# Side-chain replacements in a minibinder against a PadR family regulator

The starting design was a helical minibinder of 88 residues, modelled against a PadR family transcriptional regulator from Armatimonadota. All structures and binding effects described here were computed, and none was measured.

Target sequence: MARELPRNDIPVFVLAVLESGPAHGYAIAREIDRRCDGGLVLRDGALYPALRALEDDGLIVGEWQPSTESGGPPRKTYRLTDEGKLEATRRATLWRSYAKNVERILGTLGGQDAEPAI

Starting design: MSKLEKALKEIKEVIVEAYKKKELSLEIARKAIKEAYKKYGLEVPKEYVEDLAHFFYDLQDKFPGDEAEKFEKEIDEYFEEYLKFEKQ

Co-folded model of the target and the binder:
Amino acid sequence: MARELPRNDIPVFVLAVLESGPAHGYAIAREIDRRCDGGLVLRDGALYPALRALEDDGLIVGEWQPSTESGGPPRKTYRLTDEGKLEATRRATLWRSYAKNVERILGTLGGQDAEPAI
Amino acid sequence: MSKLEKALKEIKEVIVEAYKKKELSLEIARKAIKEAYKKYGLEVPKEYVEDLAHFFYDLQDKFPGDEAEKFEKEIDEYFEEYLKFEKQ
Repeated sequence: MARELPRNDIPVFVLAVLESGPAHGYAIAREIDRRCDGGLVLRDGALYPALRALEDDGLIVGEWQPSTESGGPPRKTYRLTDEGKLEATRRATLWRSYAKNVERILGTLGGQDAEPAI
Repeated sequence: MSKLEKALKEIKEVIVEAYKKKELSLEIARKAIKEAYKKYGLEVPKEYVEDLAHFFYDLQDKFPGDEAEKFEKEIDEYFEEYLKFEKQ
């Protein structure tokens, strides 16, 4: 029924979104929803604790952006630090390796054409 | 002081009170932000309302108990940075 994003996975999803460029918090949430196409739900109250933890760990930094025109209120925009870029790559690599292992374990279970390697 | 500083102070009062009552929701946060900006004649983009509302709402996860002083202090630090930026 509910397909909530696991709280432990939210930080890597934030890093993945920010790999594409800086974004403010609302935009990060929207992009996660877009990439999942409604398949996974970001629970209310989950995003900004993940952002704060990533900031505390030095993996992202939030900067108050002036308006693009010197007009509207500034917004806090997040971007990866150099360490954050390395960590994003590391976590993505580990996740992809895990996903390959899961496919190997499942074999043909739930698949139409898949056959286990070897 | 400035209209923005007055608006932010009023927003904080509503948010902290809702936190204390365990009634803080995204809708309460959005309303508090919009009403304070309107009251003081300030313009605010929708995206900023959402960013700030999510900040307040998600801050509860950092302070899940009766930690109103810490909750308010975190908001004060956020607003001080915002106000400092606005004076540049």

Binder helix 3 lay across target H24, Y26 and the stretch from D44 to R52, with binder D51 and D58 hydrogen bonding to the target backbone. Helix 4 and the loop after it covered target W64, in a strand, and target P74, in a loop. Each step was compared with the working design, the best sequence up to that point. Residues belong to the binder unless marked as the target's.

## Step 1: Y to A at position 82

Y82, in helix 4, rested against target P74. Predicted affinity rose with alanine, which was kept. A82 touched target W64, L4 reached target P74, and F85 formed a backbone hydrogen bond with target S67. Removing the bulky ring probably let this end of the binder settle closer.

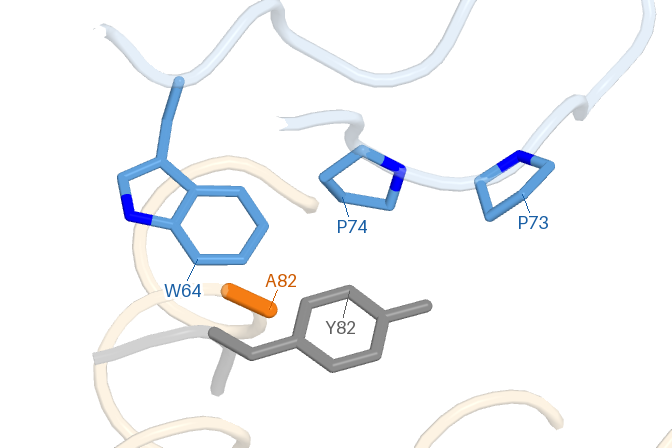
Y to A at position 82 beside target W64, P73 and P74, with the old side chain gray, the new one orange and target residues blue. Throughout, dashed lines are the polar contacts of just the one model drawn; only those that persist from model to model count as bonds in the text.

## Step 2: Y to E at position 78

Y78, also in helix 4, lay against target W64. Glutamate was computed to be unfavorable, and tyrosine stayed. No reliable binding arrangement emerged, so it is only a guess that this version of the helix depended on the aromatic contact.

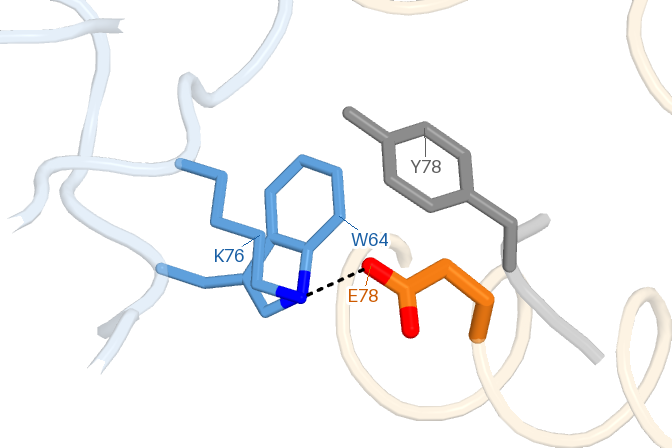
Y to E at position 78, with target W64 and K76.

## Step 3: F to L at position 56, D to L at position 61, E to Y at position 86

In helix 3, F56 had no lasting target contact and D61 grazed target R7, G45 and P49. E86, in the terminal loop, brushed target S67 and P74. The replacements were expected to help, and all three entered the working design. L56 stayed off the interface, L61 met target G45 and Y86 lay on target P74, although D51 lost its hydrogen bond to target H24. Trading marginal acids for packing surface may explain the gain, but no replacement can be credited alone.

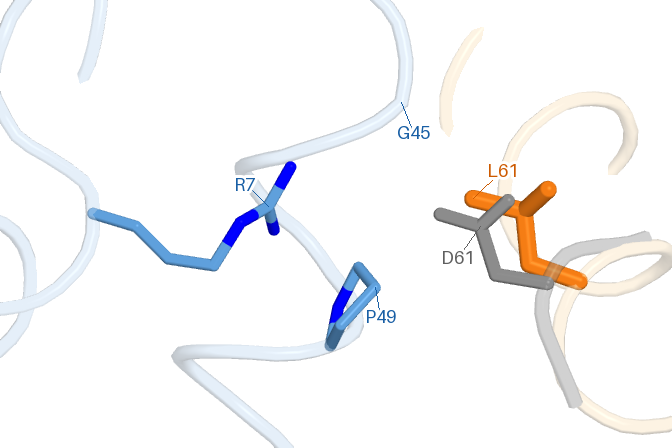
D to L at position 61, with target R7, G45 and P49.

## Step 4: Y to F at position 86

This replacement removed the hydroxyl from the ring covering target P74. Predicted affinity fell, so Y86 remained. Phenylalanine still touched the proline, leaving the contacts uninformative, though a polar tip may suit this loop position.

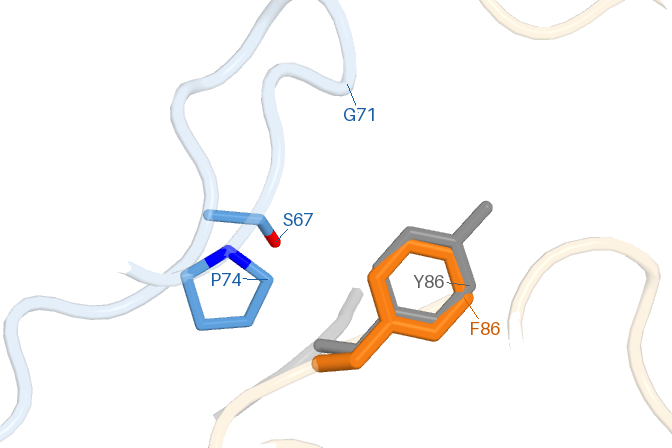
Y to F at position 86, with target S67, G71 and P74.

## Step 5: F to Q at position 55

F55, in helix 3, leaned on target Y48. Glutamine was expected to hurt and was dropped. It kept that contact and E47 reached target Y26, but binder Y48 left target R75. The cost may have come from shifted neighbors more than from the missing ring.

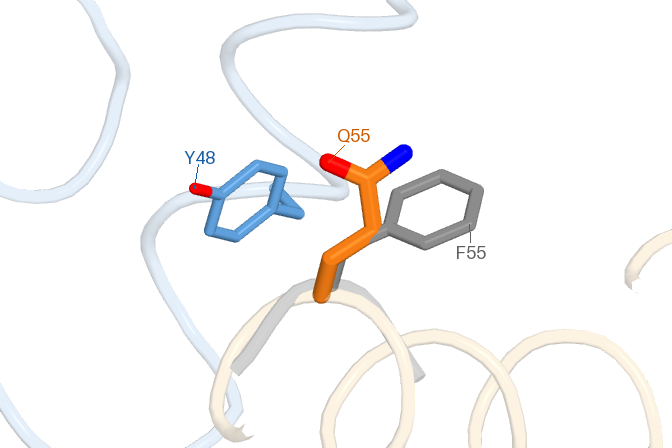
F to Q at position 55, with target Y48.

## Step 6: F to Y at position 55, F to V at position 85, Y to L at position 86

F55 touched target Y48, and Y86 touched target P74. F85, in helix 4, covered target W64, P66 and P74 and hydrogen bonded through its backbone to target S67. The combination was computed to be unfavorable and was set aside. All three positions kept their packing partners, but residues 85 and 87 lost their bonds to target S67, possibly loosening the binder's tail.

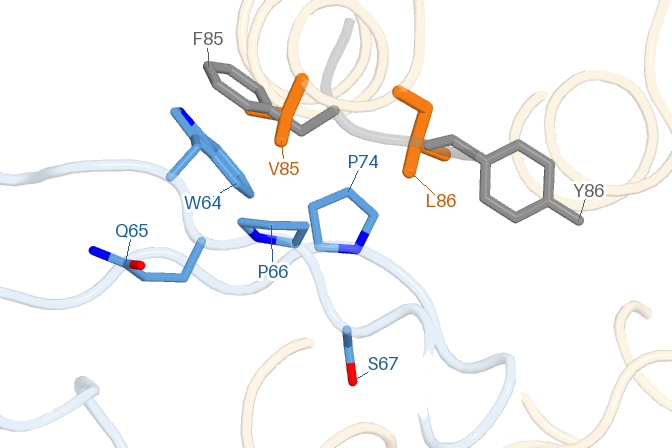
F to V at position 85 and Y to L at position 86, with target W64, P66, S67 and P74.

## Step 7: A to Y at position 82, Y to K at position 86

A82 sat against target W64, and Y86 against target P74. Predicted affinity fell sharply, and neither replacement was kept. Y82 touched both target residues and bonded to the backbone of target G72, but K86 found no stable partner, and F85 and K87 lost backbone bonds to target S67. Crowding at 82 and the missing ring at 86 could both have contributed.

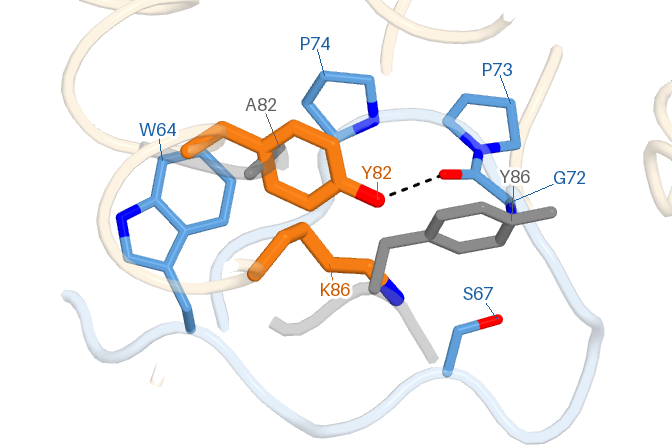
A to Y at position 82 and Y to K at position 86, with target W64, S67, G72 and P74.

## Step 8: E to K at position 47, D to N at position 51, F to A at position 85

In helix 3, E47 skimmed target A27 and R75, while D51 hydrogen bonded to target Y48 and the backbone of target Y26. F85 covered target W64, P66 and P74. The set was expected to hurt greatly and was discarded. The binder could not be placed with confidence. Plausibly, removing negative charge near target R75 while shrinking a hydrophobic anchor disturbed both contact helices.

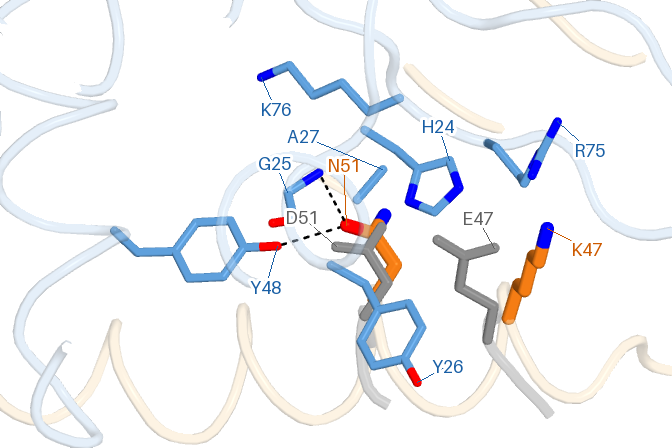
D to N at position 51 and E to K at position 47, with target Y26, A27, Y48 and R75.

## Step 9: Y to E at position 78, F to V at position 85

Both rings lay on target W64, with F85 also contacting target P66, S67 and P74. Predicted affinity rose, and the pair was carried forward. E78 hydrogen bonded to target W64 and formed a salt bridge with target K76. V85 kept the hydrophobic contacts, L4 and V44 reached target P73, and L26 and Y57 left target D44. Since glutamate alone had been unfavorable, the smaller valine may have allowed a shift that brought E78 to its partners.

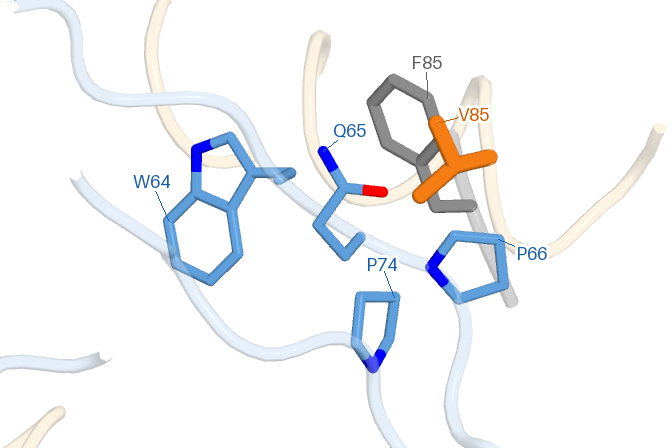
F to V at position 85, with target W64, P66 and P74.

## Step 10: F to Q at position 55

In the new working design, F55 still leaned on target Y48. Predicted affinity was essentially unchanged by glutamine, and F55 stayed. Q55 held the contact, while the D51 backbone gained a hydrogen bond to target Y48. The contrast with step 5 suggests that the ring's value depended on its surroundings.

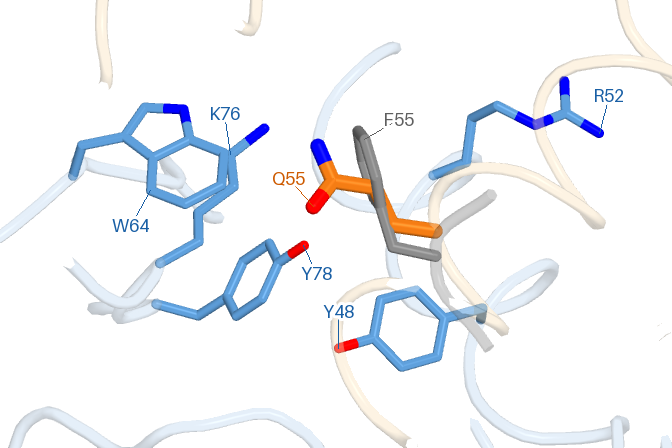
F to Q at position 55, with target Y48, R52 and K76.

## Step 11: K to D at position 46

K46, early in helix 3, had no persistent target partner. The charge reversal was computed to be neutral and was not adopted. D46 also stayed clear of the target, which probably explains the indifference despite some shifted contacts elsewhere.

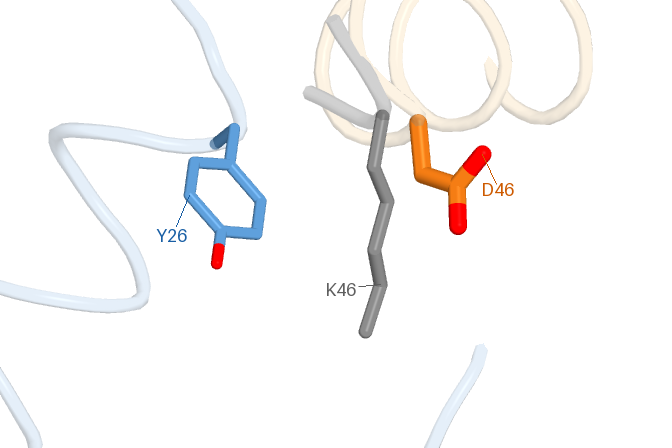
K to D at position 46, with target Y26.

## Step 12: H to F at position 54, D to E at position 58

In helix 3, H54 hydrogen bonded to target D44 and touched target Y48, while D58 lay on target Y48 and P49. The pair was expected to hurt and was rejected. F54 moved onto target G25, Y26, A29 and L47, and E58 bonded to the backbone of target G45 and Y48. F55 slipped off target Y48, suggesting that the larger side chains made their contacts by displacing the helix.

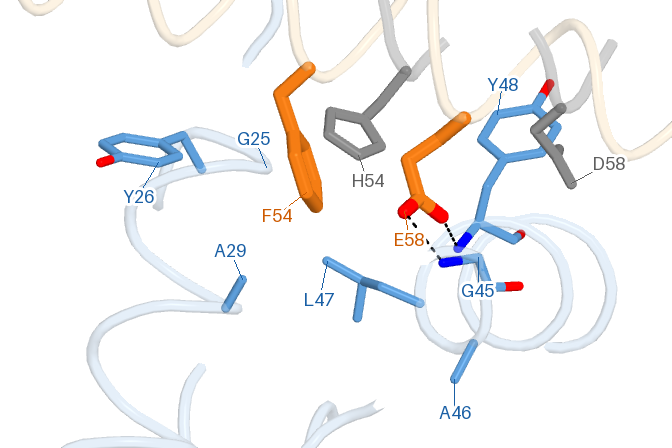
D to E at position 58 and H to F at position 54, with target Y26, G45, L47 and Y48.

## Step 13: R to K at position 30, Y to E at position 57

R30, in helix 2, just reached target D44, and Y57, in helix 3, no longer had a regular partner. The replacements were computed to be favorable, and both were kept. Neither new residue settled on the target, so any benefit was presumably indirect. Binder Y48 gained packing and a hydrogen bond at target P74, D51 bonded to the backbone of target G25, and the like charges of K62 and target R52 separated.

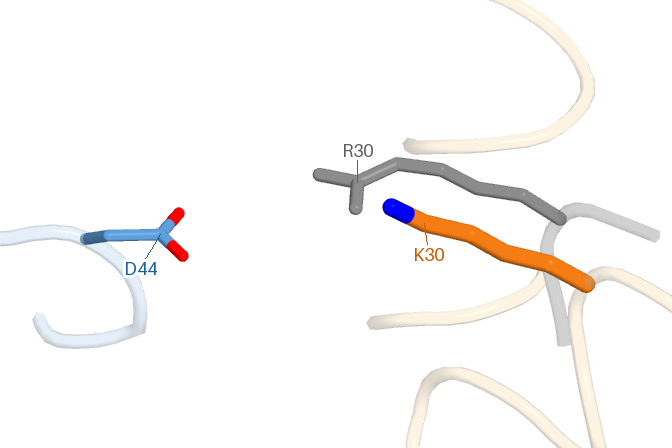
R to K at position 30, with target D44.

## Step 14: L to F at position 42, F to V at position 55

L42, in a loop, touched target P73, and F55 spanned target Y48 and K76. Predicted affinity fell, leaving the working design as it was. F42 added target G72, but V55 did not reach target K76, and the bonds to the backbone of target P74 and G25 disappeared. Either size change might have unseated helix 3.

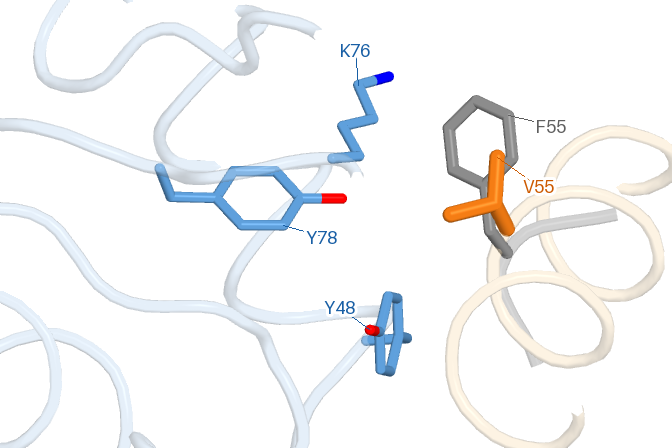
F to V at position 55, with target Y48, K76 and Y78.

## Step 15: D to Y at position 58, A to S at position 82

D58 lay on target Y48 and P49 and formed a salt bridge with target R52, while A82 touched target W64. The pair was computed to be strongly unfavorable and was dropped. Y58 touched target P49 and R52 without the bridge, S82 stayed on target W64, and binder Y48 left target P74. The lost charge pairing is a likely cause, though a hydroxyl against tryptophan may have added to it.

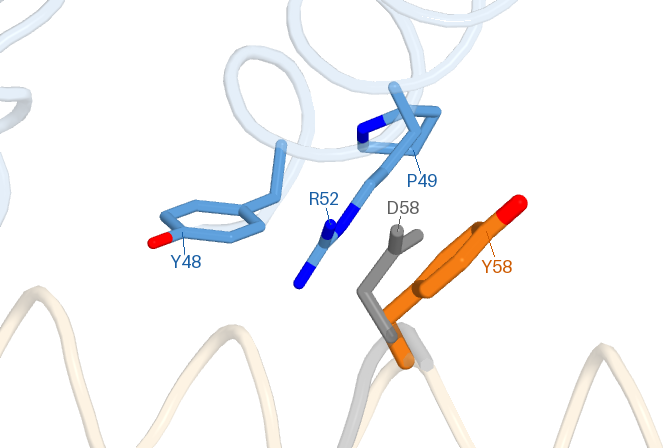
D to Y at position 58, with target Y48, P49 and R52.

## Step 16: Y to Q at position 48, D to Y at position 51

Binder Y48, in helix 3, lay along target P73, P74 and R75. D51 bonded to target Y48 and the backbone of target G25 and Y26, and paired with target R75. Predicted affinity fell steeply, and both replacements were discarded. Q48 kept the bond to target P74, but Y51 turned toward target Y48, W64, K76 and Y78. A bulky neutral ring probably could not stand in for a compact carboxylate at the target backbone.

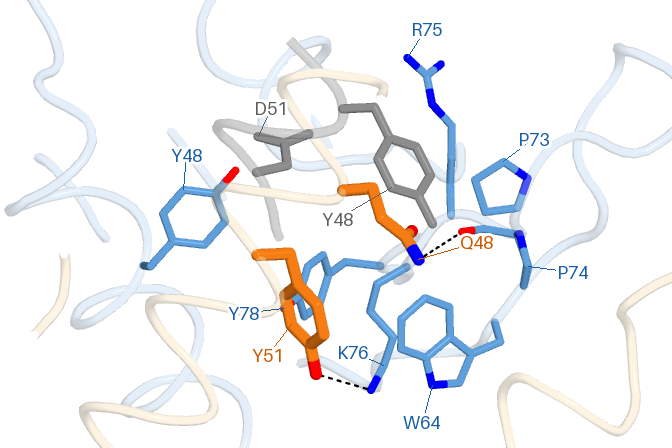
D to Y at position 51 and Y to Q at position 48, with target Y48, W64, P74 and R75.

## Step 17: E to Y at position 78, A to F at position 82, Y to E at position 86

E78 engaged target W64 and K76, A82 touched target W64, and Y86 covered target G72 to P74. The set was expected to hurt severely and was not kept. No dependable model of the complex resulted. A lost salt bridge, crowding at 82 and reduced loop packing are all possible causes.

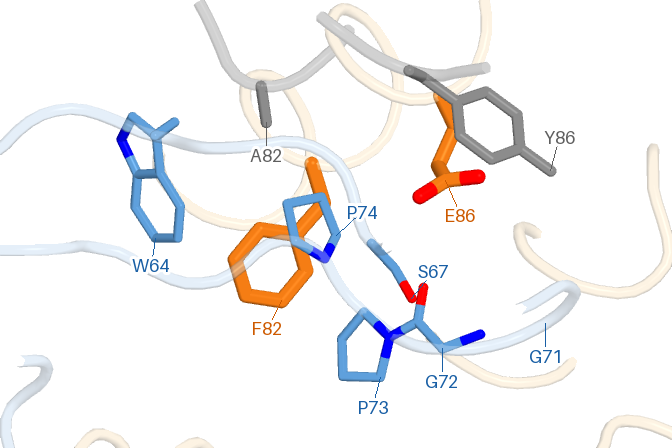
Y to E at position 86 and A to F at position 82, with target W64, G72, P73 and P74.

## Step 18: F to N at position 55, V to F at position 85

F55 touched target Y48 and K76, and V85 sat among target W64, P66 and P74. Predicted affinity fell markedly, so the working design stood. N55 hydrogen bonded to target R52 and Y78 but lost target K76. F85 and binder Y48 both lacked contact with target P74, and D51 lost its bond to target G25. Phenylalanine may fit poorly alongside E78, as in step 2, though asparagine could share the blame.

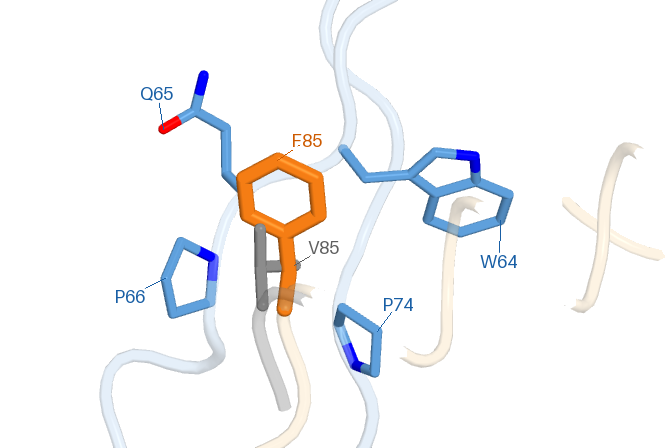
V to F at position 85, with target W64, P66 and P74.

## The accumulated replacements

The best design overall came from step 13 and included the replacements of steps 1, 3 and 9. Its predicted affinity was far above that of the start, and its interface was modelled with confidence.

Final design: MSKLEKALKEIKEVIVEAYKKKELSLEIAKKAIKEAYKKYGLEVPKEYVEDLAHFLEDLQLKFPGDEAEKFEKEIDEEFEEALKVYKQ

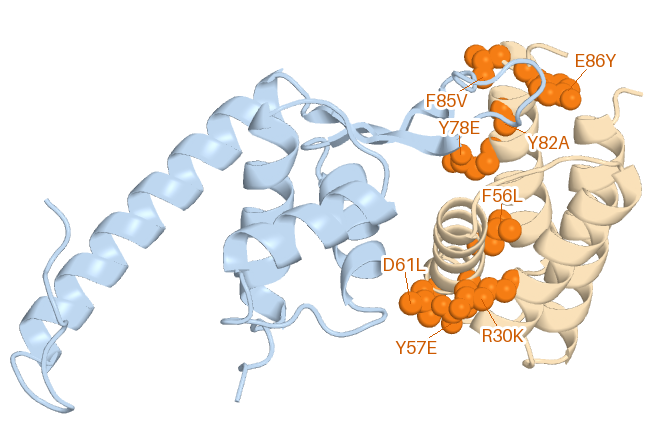
The final complex, with the target pale blue, the binder pale orange and side chains that differ from the start as orange spheres.

On helix 3, the predictions favor short acids at two positions: D51 for target R75 and the backbone of target G25 and Y26, and D58 for target R52. Around them, binder Y48 follows the target's proline-containing loop, while H54 and F55 meet target Y48. Glutamine at 55 was tolerated in only one of two settings. K30, L56, E57 and L61 arrived in favorable combinations, but their separate effects are unknown.

On helix 4 and its tail, the predictions favor a small alanine at 82 against target W64, tyrosine at 86 over target G72 to P74, and glutamate at 78 for target K76 when paired with valine at 85. They argue against bulk at 82, larger residues at 54 and 58 together, removing the acid at 51 or 58, and giving up Y86, although most of these cautions rest on replacements made in combination.